# A helical minibinder at the strand face of a bacterial cofactor biosynthesis domain

A phenylalanine on a β-strand was the most distinctive residue of the site examined here. It lay near a leucine on the same strand, among polar and charged side chains and a glycine-rich loop. The target was a bacterial dinitrogenase iron-molybdenum cofactor biosynthesis domain-containing protein, and the binder was a 77-residue minibinder. All structures and outcomes came from computation, and none was measured experimentally.

Target sequence: MAYGKALAARDRLRAYIEEAVATRGGGRVNQHFGHAREFQIYRASPEGITFMGLRRLEDAYCKDGEGEANILESIIAALQGIDLVLIAKIGDAPKGKLEGAGFNVSDEYAHDYIETAISDYYARRFGAAPRALSA

Starting binder sequence: MKREYEVRLNKLFEKLALDVKNAGDNEEDKKSIIRTYIEHIRFNFPDSVLKEAVELLKKKGYPLAEEVLKELIKESQ

Here is the predicted structure of the unmutated complex.
């Protein structure tokens, strides 16, 4: 028999993930980290998935064919407070830097629908999916 | 339109206004932001709600919303 909710009451009060999603549109996780100038911000919690707005960059990490350390530091600052970065692809160096700064970074949902990716990641971490929005 | 959709749309419009404000006078950025929000509404709300949202955005000072929706529909053909 499946449980109704897997989270303990205390965990429900803190069971949220803030996600930064690199996307080129179509509602999919379909942008390379090095080309992203904008991240869509979501918050997943037991109550559902909420779109929180945008975090925009002046420059993409891979400007003029090279990744730039100063731009990466600016991206880390712009993503302050984010738990999970979802992207279609990322190079080892910037991934390592983001992980070293405390972000979880995943390309496992490349080209999936954003809400599907967020829901699946949340369910794996907390044992239950965020509540689906009802009519 | 259901009350739940109205509440969710109003929260989105607040986020849109902040994002547009942060874009300053860059019209290309403003259009890109509006496109992102219209696309988000299109994926997450019924079509009837999307049409109402575009009309509301026009009244709120975002006339580009209608143009953006037309472009998005045309691109999907």
């Amino acid at each position: 028999m499946a449980y109704g909710k897997a989270l303990a009451a205390r965990d429900r009060l803190r069971a949220y993930i803030e996600e930064a999603v690199a996307t080129r549109g179509g509602g999919r996780v379909n942008q390379h980290f090095g080309h992203a100038r904008e991240f869509q911000i979501y918050r997943a919690s037991p109550e559902g998935i909420t779109f929180m707005g945008l975090r925009r960059l002046e420059d993409a990490y891979c400007k003029d064919g090279e990744g730039e350390a100063n731009i990466l530091e600016s991206i880390i600052a712009a993503l302050q407070g984010i738990d999970l970065v979802l992207i279609a692809k990322i190079g080892d160096a910037p991934k390592g830097k983001l992980e070293g700064a405390g972000f979880n970074v995943s390309d496992e949902y490349a080209h999936d629908y954003i809400e599907t990716a967020i829901s699946d990641y949340y369910a794996r971490r907390f044992g239950a999916a965020p509540r689906a929005l009802s009519a | 339109m259901k009350r739940e959709y109205e509440v969710r749309l109003n929260k989105l419009f607040e986020k849109l206004a902040l994002d547009v404000k942060n874009a300053g006078d860059n019209e290309e950025d403003k259009k890109s932001i509006i496109r992102t929000y219209i696309e988000h509404i299109r994926f997450n709300f019924p079509d009837s709600v999307l049409k109402e949202a575009v009309e509301l955005l026009k009244k709120k000072g975002y006339p580009l919303a209608e143009e953006v929706l037309k472009e998005l529909i045309k691109e999907s053909q």

In the starting model, two binder helices faced the site. From the first, L12 rested on target F51, K15 on target M52 and D19 on target L54. From the second, D29 and I33 met target R56, while T36, Y37 and H40 covered the strand surface around target F51 and L54. Binder E39 and F43 reached the target's glycine loop, G25 to G27.

Each candidate carried a single substitution in the binder and was compared with the reference, meaning the best design up to that point. The starting design was the first reference.

## The strand face and the first helix

The T36A candidate scored far below the reference. Binder T36 had donated a hydrogen bond to target E38 while lying against target Q40 and L54, and with alanine the complex could not be modelled with confidence. Threonine offers a hydroxyl and a methyl group on one compact side chain, which suits a spot where polar and nonpolar surfaces meet. Alanine probably served neither surface well, although the two losses could not be separated.

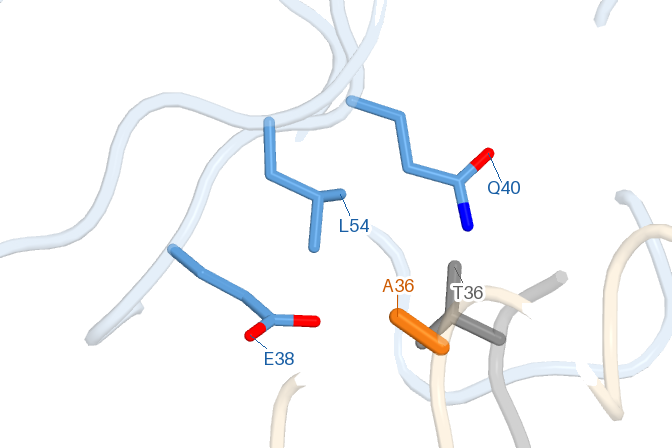
Binder T36A beside target E38, Q40 and L54, with the old side chain in gray, the new one in orange and target residues in blue, as in all close-ups. In every panel, a dashed line is a polar contact in that particular model; a bond that most other predictions lack is treated as absent in the text.

With H40R, the design ranked far worse. The binder's histidine had rested against target F51, whereas the arginine variant had no reliable placement on the target. A compact, flat imidazole can sit closely against a phenyl ring. Arginine can also interact with aromatic rings, but its length, flexibility and charge may have been hard to accommodate here.

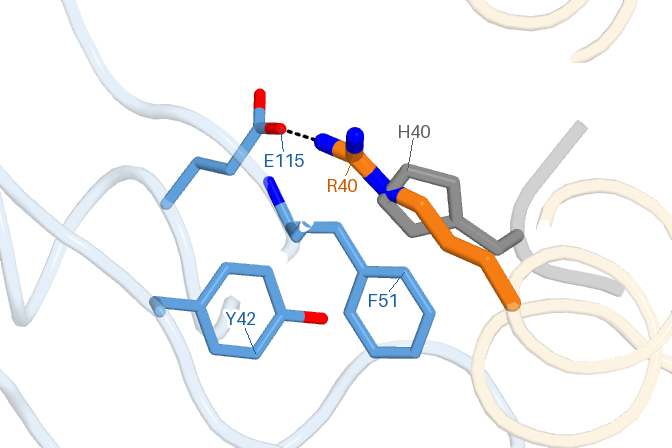
Binder H40R with target Y42, F51 and E115.

E4R scored below the reference. Binder E4, near the start of the first helix, had only grazed target S134 and A135 at the end of the target chain, yet the charge reversal left the binding mode uncertain. So faint a contact did not explain the result. An effect within the binder was possible, since acidic residues tend to stabilize the amino-terminal end of a helix.

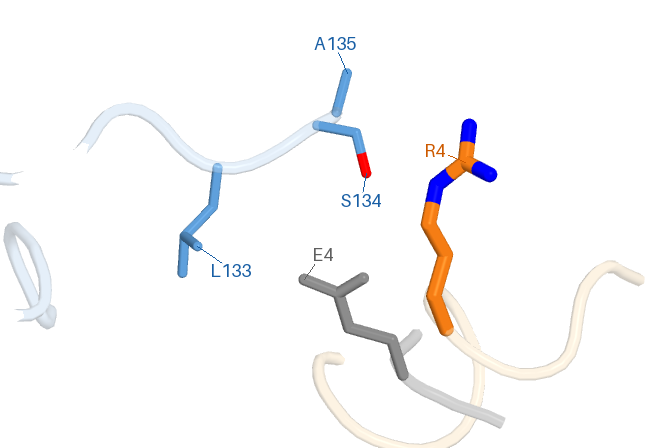
Binder E4R near target L133, S134 and A135.

The candidate carrying L12Q ranked far worse than the reference. Binder L12 had made a nonpolar contact with target F51, and no dependable arrangement of the complex emerged with glutamine. The two side chains are of broadly similar size, so the likely difficulty was polarity: an amide placed against a phenyl ring gives up hydrogen bonds to water and receives little in return.

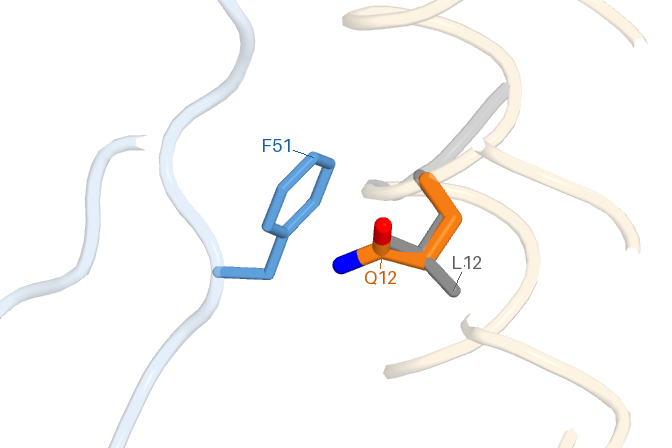
Binder L12Q next to target F51, with the variant overlaid on the earlier design's pose.

D19Y also fell far below the reference. Binder D19 had lain against target L54 and formed a hydrogen bond to its backbone, while the tyrosine variant could not be positioned with any certainty. Backbone groups are held in a fixed orientation and need a partner at the right distance. The much longer tyrosine probably could not reproduce the geometry of the short carboxylate.

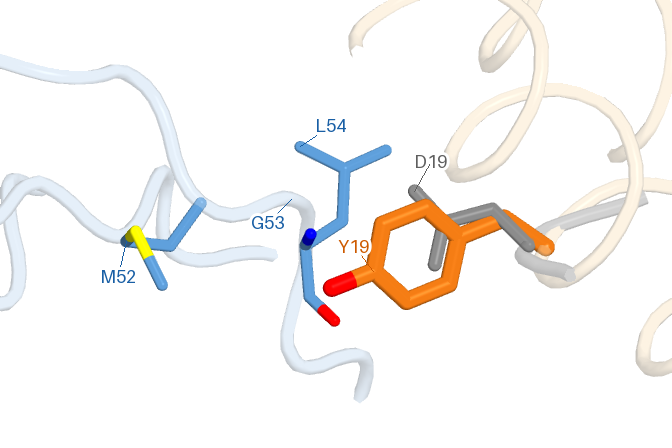
Binder D19Y along target M52, G53 and L54, with the variant overlaid on the earlier design's pose.

## The glycine loop side and the periphery

The N44K candidate scored above the reference. Binder N44, on the second helix, had no persistent contact with the target, but lysine formed a salt bridge with E115 on a target helix. The longer, positively charged side chain apparently reached an acidic partner that asparagine had left unused, without sacrificing an existing contact. N44K was carried forward in the new reference.

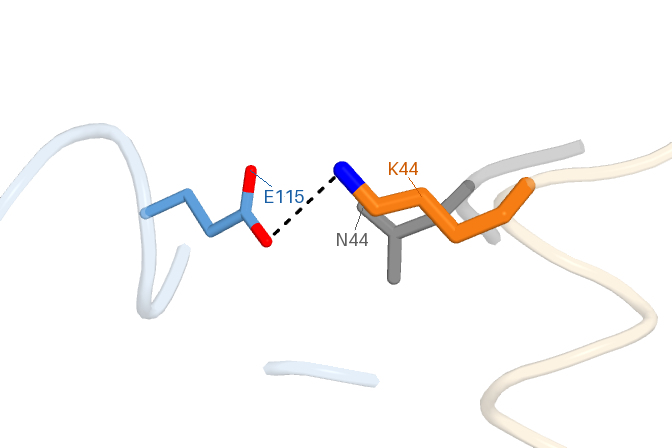
Binder N44K and target E115.

For E39N, the score lay far below that of the reference. Binder E39 had rested on target G25 and accepted a hydrogen bond from the backbone of G26, and with asparagine the predicted complex became unreliable. Glycines leave their backbone amides accessible, and a carboxylate is a strong acceptor for such groups. The substitution both shortened the side chain and removed its charge, so this candidate alone could not show which mattered.

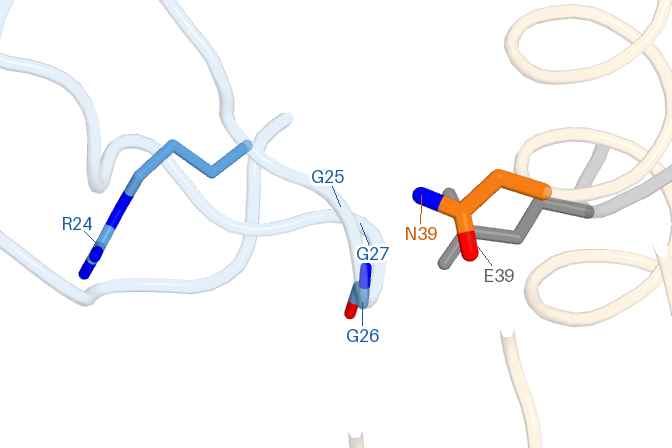
Binder E39N at the target loop comprising R24, G25, G26 and G27.

R8I ranked worse than the reference. Binder R8 had brushed target S134 and A135, whereas isoleucine made no lasting target contact. Elsewhere, binder E39 no longer lay against target G25. The local loss was marginal, and the distant change suggested a small shift of the binder on the site, though the contacts did not reveal its cause.

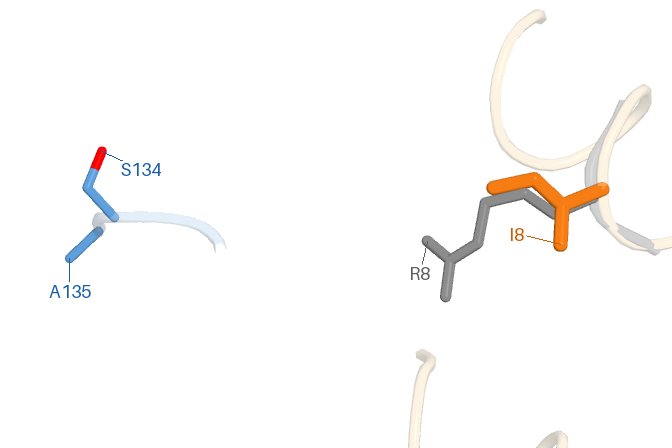
Binder R8I near target S134 and A135.

The substitution E4G put the design far below the reference. Binder E4 had no stable target contact in this reference, but the glycine variant gave no trustworthy model of the complex. The contacts again offered no explanation. Both replacements at this position removed a negative charge near the start of the helix, and glycine also favors helices poorly, so a less stable first helix was a plausible inference.

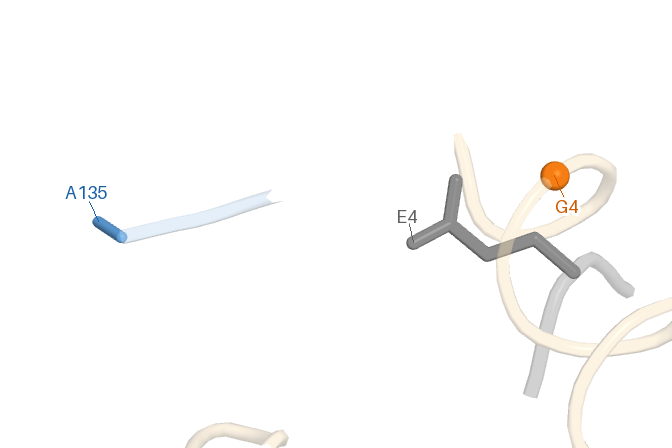
Binder E4G near target A135.

## Along the second helix

S32E ranked better than the reference. Binder S32 had formed a hydrogen bond with target E38, and glutamate exchanged this for a salt bridge with target R56. That arginine had already paired with binder D29 in the starting design, and its broad guanidinium group can engage more than one carboxylate. The charged pair appeared to be worth more than the serine hydrogen bond it replaced. S32E joined N44K in the reference.

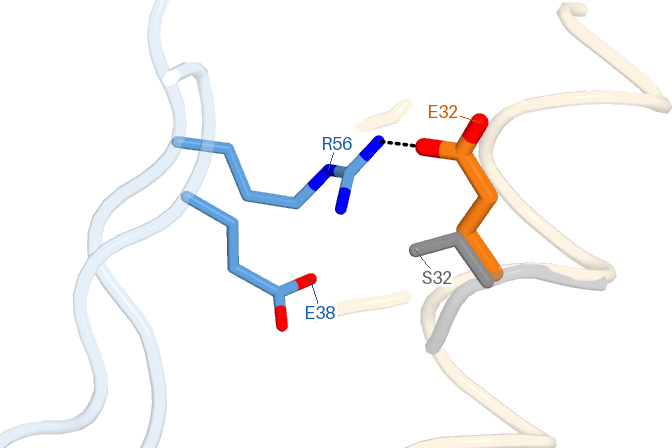
Binder S32E with target E38 and R56.

H40R, now made in the design containing K44 and E32, again scored far below the reference. The histidine had still been lying against target F51, and arginine again left the binder without a well-defined position. The added salt bridges did not rescue this substitution, which suggested that the fit against F51 mattered in both backgrounds.

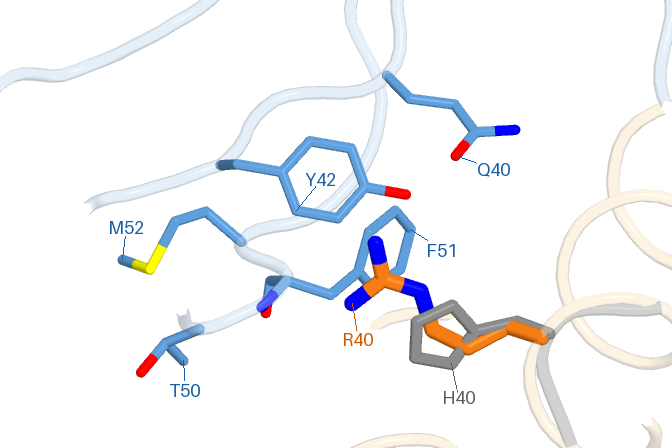
Binder H40R among target Q40, Y42, T50, F51 and M52, with the variant overlaid on the earlier design's pose.

The Y37W candidate ranked far worse. Binder Y37 had spanned target F51 and L54, the main nonpolar side chains of the site, and the tryptophan variant yielded no convincing complex. Aromatic character alone was evidently insufficient. The wider indole may have fitted poorly between these residues, and it also lacked the hydroxyl at the tip of tyrosine.

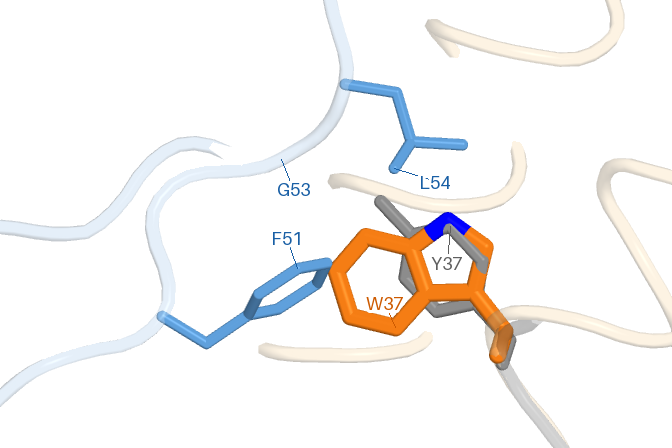
Binder Y37W over target F51, G53 and L54, with the variant overlaid on the earlier design's pose.

With E39D, the candidate scored above the reference. Aspartate preserved what glutamate had done, resting on target G25 and hydrogen bonding to the backbone of G26. New contacts appeared elsewhere: binder E32 formed a salt bridge with target R37, binder T36 settled against target E38, and binder F43 reached target Y113. The shorter side chain may have allowed the second helix to sit closer to the target.

Because asparagine is nearly the same size as aspartate and had ranked far worse, the comparison pointed to the negative charge as the feature needed at this loop. E39D was retained in the reference alongside S32E and N44K.

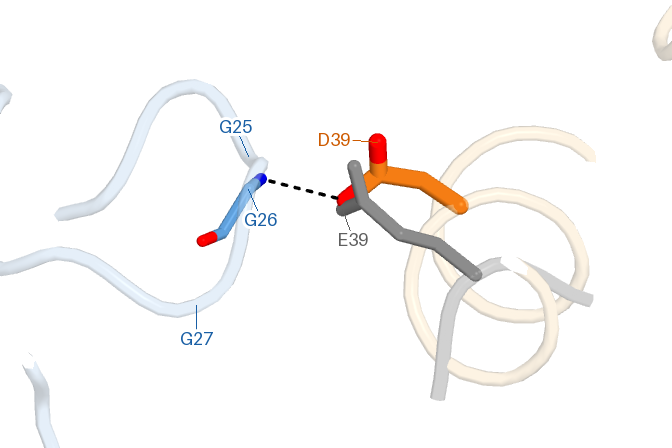
Binder E39D at target G25, G26 and G27.

## The central strand and the neighboring arginines

L12E scored far below the reference. Where the binder's leucine had lain firmly against target F51, glutamate hardly reached the ring. Binder K15 gained a hydrogen bond to the backbone of F51, but this did not compensate. Together with L12Q, the result indicated that this position needed a nonpolar surface, since both a neutral and a charged polar replacement fared poorly.

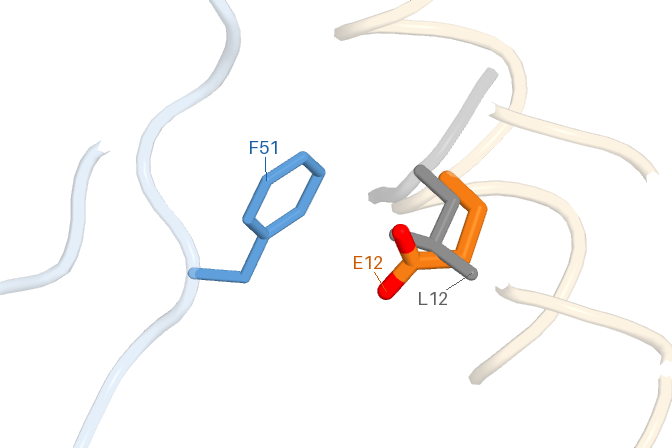
Binder L12E next to target F51.

The design ranked far worse with E32L. Binder E32 had formed salt bridges with target R37 and R56, whereas leucine only lay against R56. A hydrocarbon side chain can cover part of an arginine but cannot balance its charge. Glutamate had now outscored both serine and leucine, supporting the inference that charge complementarity was the main contribution of this position.

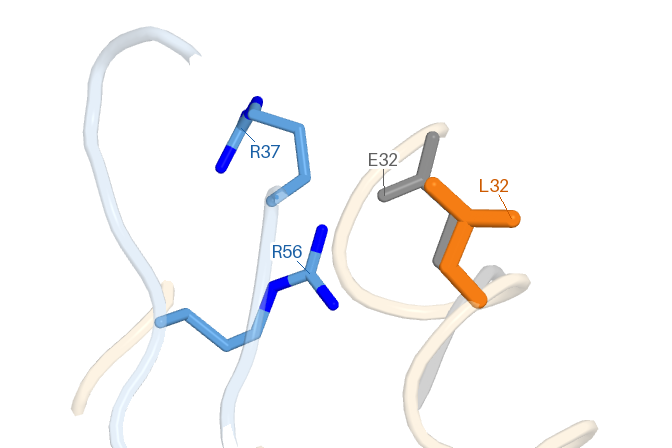
Binder E32L with target R37 and R56.

Y37F gave a score far below the reference. Binder Y37 had covered target F51 and L54, and although phenylalanine retained the ring, the binder's placement became uncertain. The only chemical difference was the hydroxyl, for which no hydrogen bond to the target had been identified, so the contacts did not account for the size of the effect. Both this variant and Y37W lacked that group, which may have contributed to the fit or to the binder's own structure.

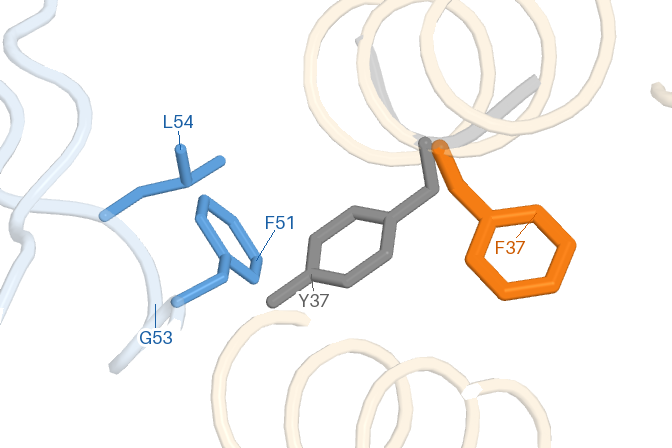
Binder Y37F over target F51, G53 and L54, with the variant overlaid on the earlier design's pose.

The D19N candidate ranked worse than the reference. Asparagine kept the hydrogen bond that binder D19 had made to the backbone of target L54, but no longer lay closely against that residue. Binder I33 also lost its contact with target L54, and binder T36 its contact with target Q40. A neutral amide may have anchored the strand less firmly than a carboxylate, loosening the neighboring helix. The milder decline than with D19Y was consistent with asparagine preserving the size and part of the bonding of aspartate.

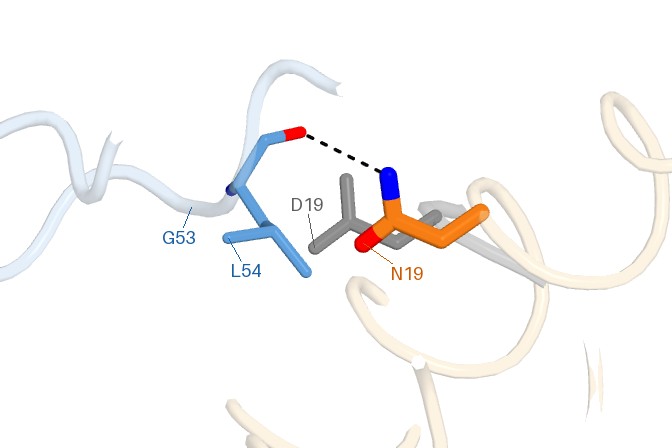
Binder D19N beside target G53 and L54.

K15F scored about level with the reference. Binder K15 lay against target F51 and M52 in this design, and phenylalanine maintained those contacts while extending to target G53. The hydrocarbon portion of lysine presumably already provided the useful coverage, so the broader ring brought no evident benefit. The substitution was not carried forward.

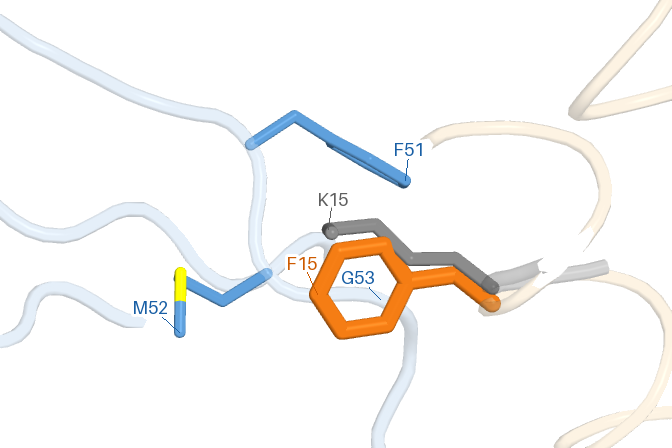
Binder K15F along target F51, M52 and G53.

## The complete interface

The best design overall combined S32E, E39D and N44K, all on the second helix. It ranked far better than the starting design and its interface was predicted with confidence, although actual binding remained untested.

Final binder sequence: MKREYEVRLNKLFEKLALDVKNAGDNEEDKKEIIRTYIDHIRFKFPDSVLKEAVELLKKKGYPLAEEVLKELIKESQ

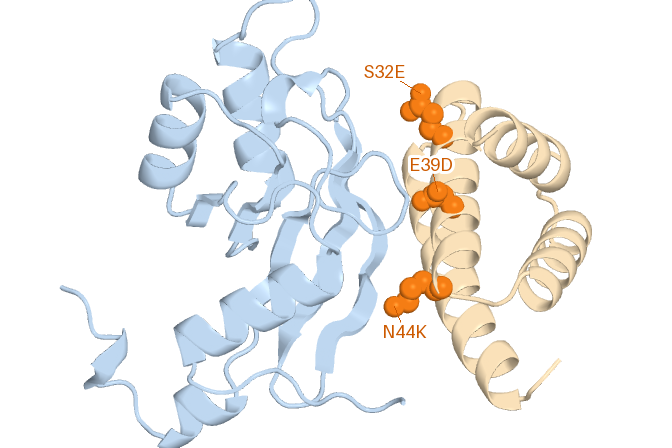
The whole final complex, with the target in pale blue, the binder in pale orange and side chains that differ from the starting design as orange spheres.

At the center of the site, the predictions favored close coverage of target F51 and L54 by a nonpolar leucine at binder position 12, histidine at 40 and tyrosine at 37, with threonine at 36 linking this patch to target E38. Exposed target backbone was best met by short carboxylates, binder D19 at L54 and binder D39 at G26. At the margins, the predictions favored complementary charges: binder E32 facing target R37 and R56, and binder K44 facing target E115. Binder D29, I33 and F43 also contributed contacts but were never varied, while position 15 accepted either lysine or phenylalanine.

The predictions disfavored polar replacements for binder L12, arginine at 40, alanine at 36, other aromatic rings at 37, and loss of the negative charge at 19, 32 or 39. They also favored leaving binder E4 and R8 in place, even though those residues had little or no contact with the target.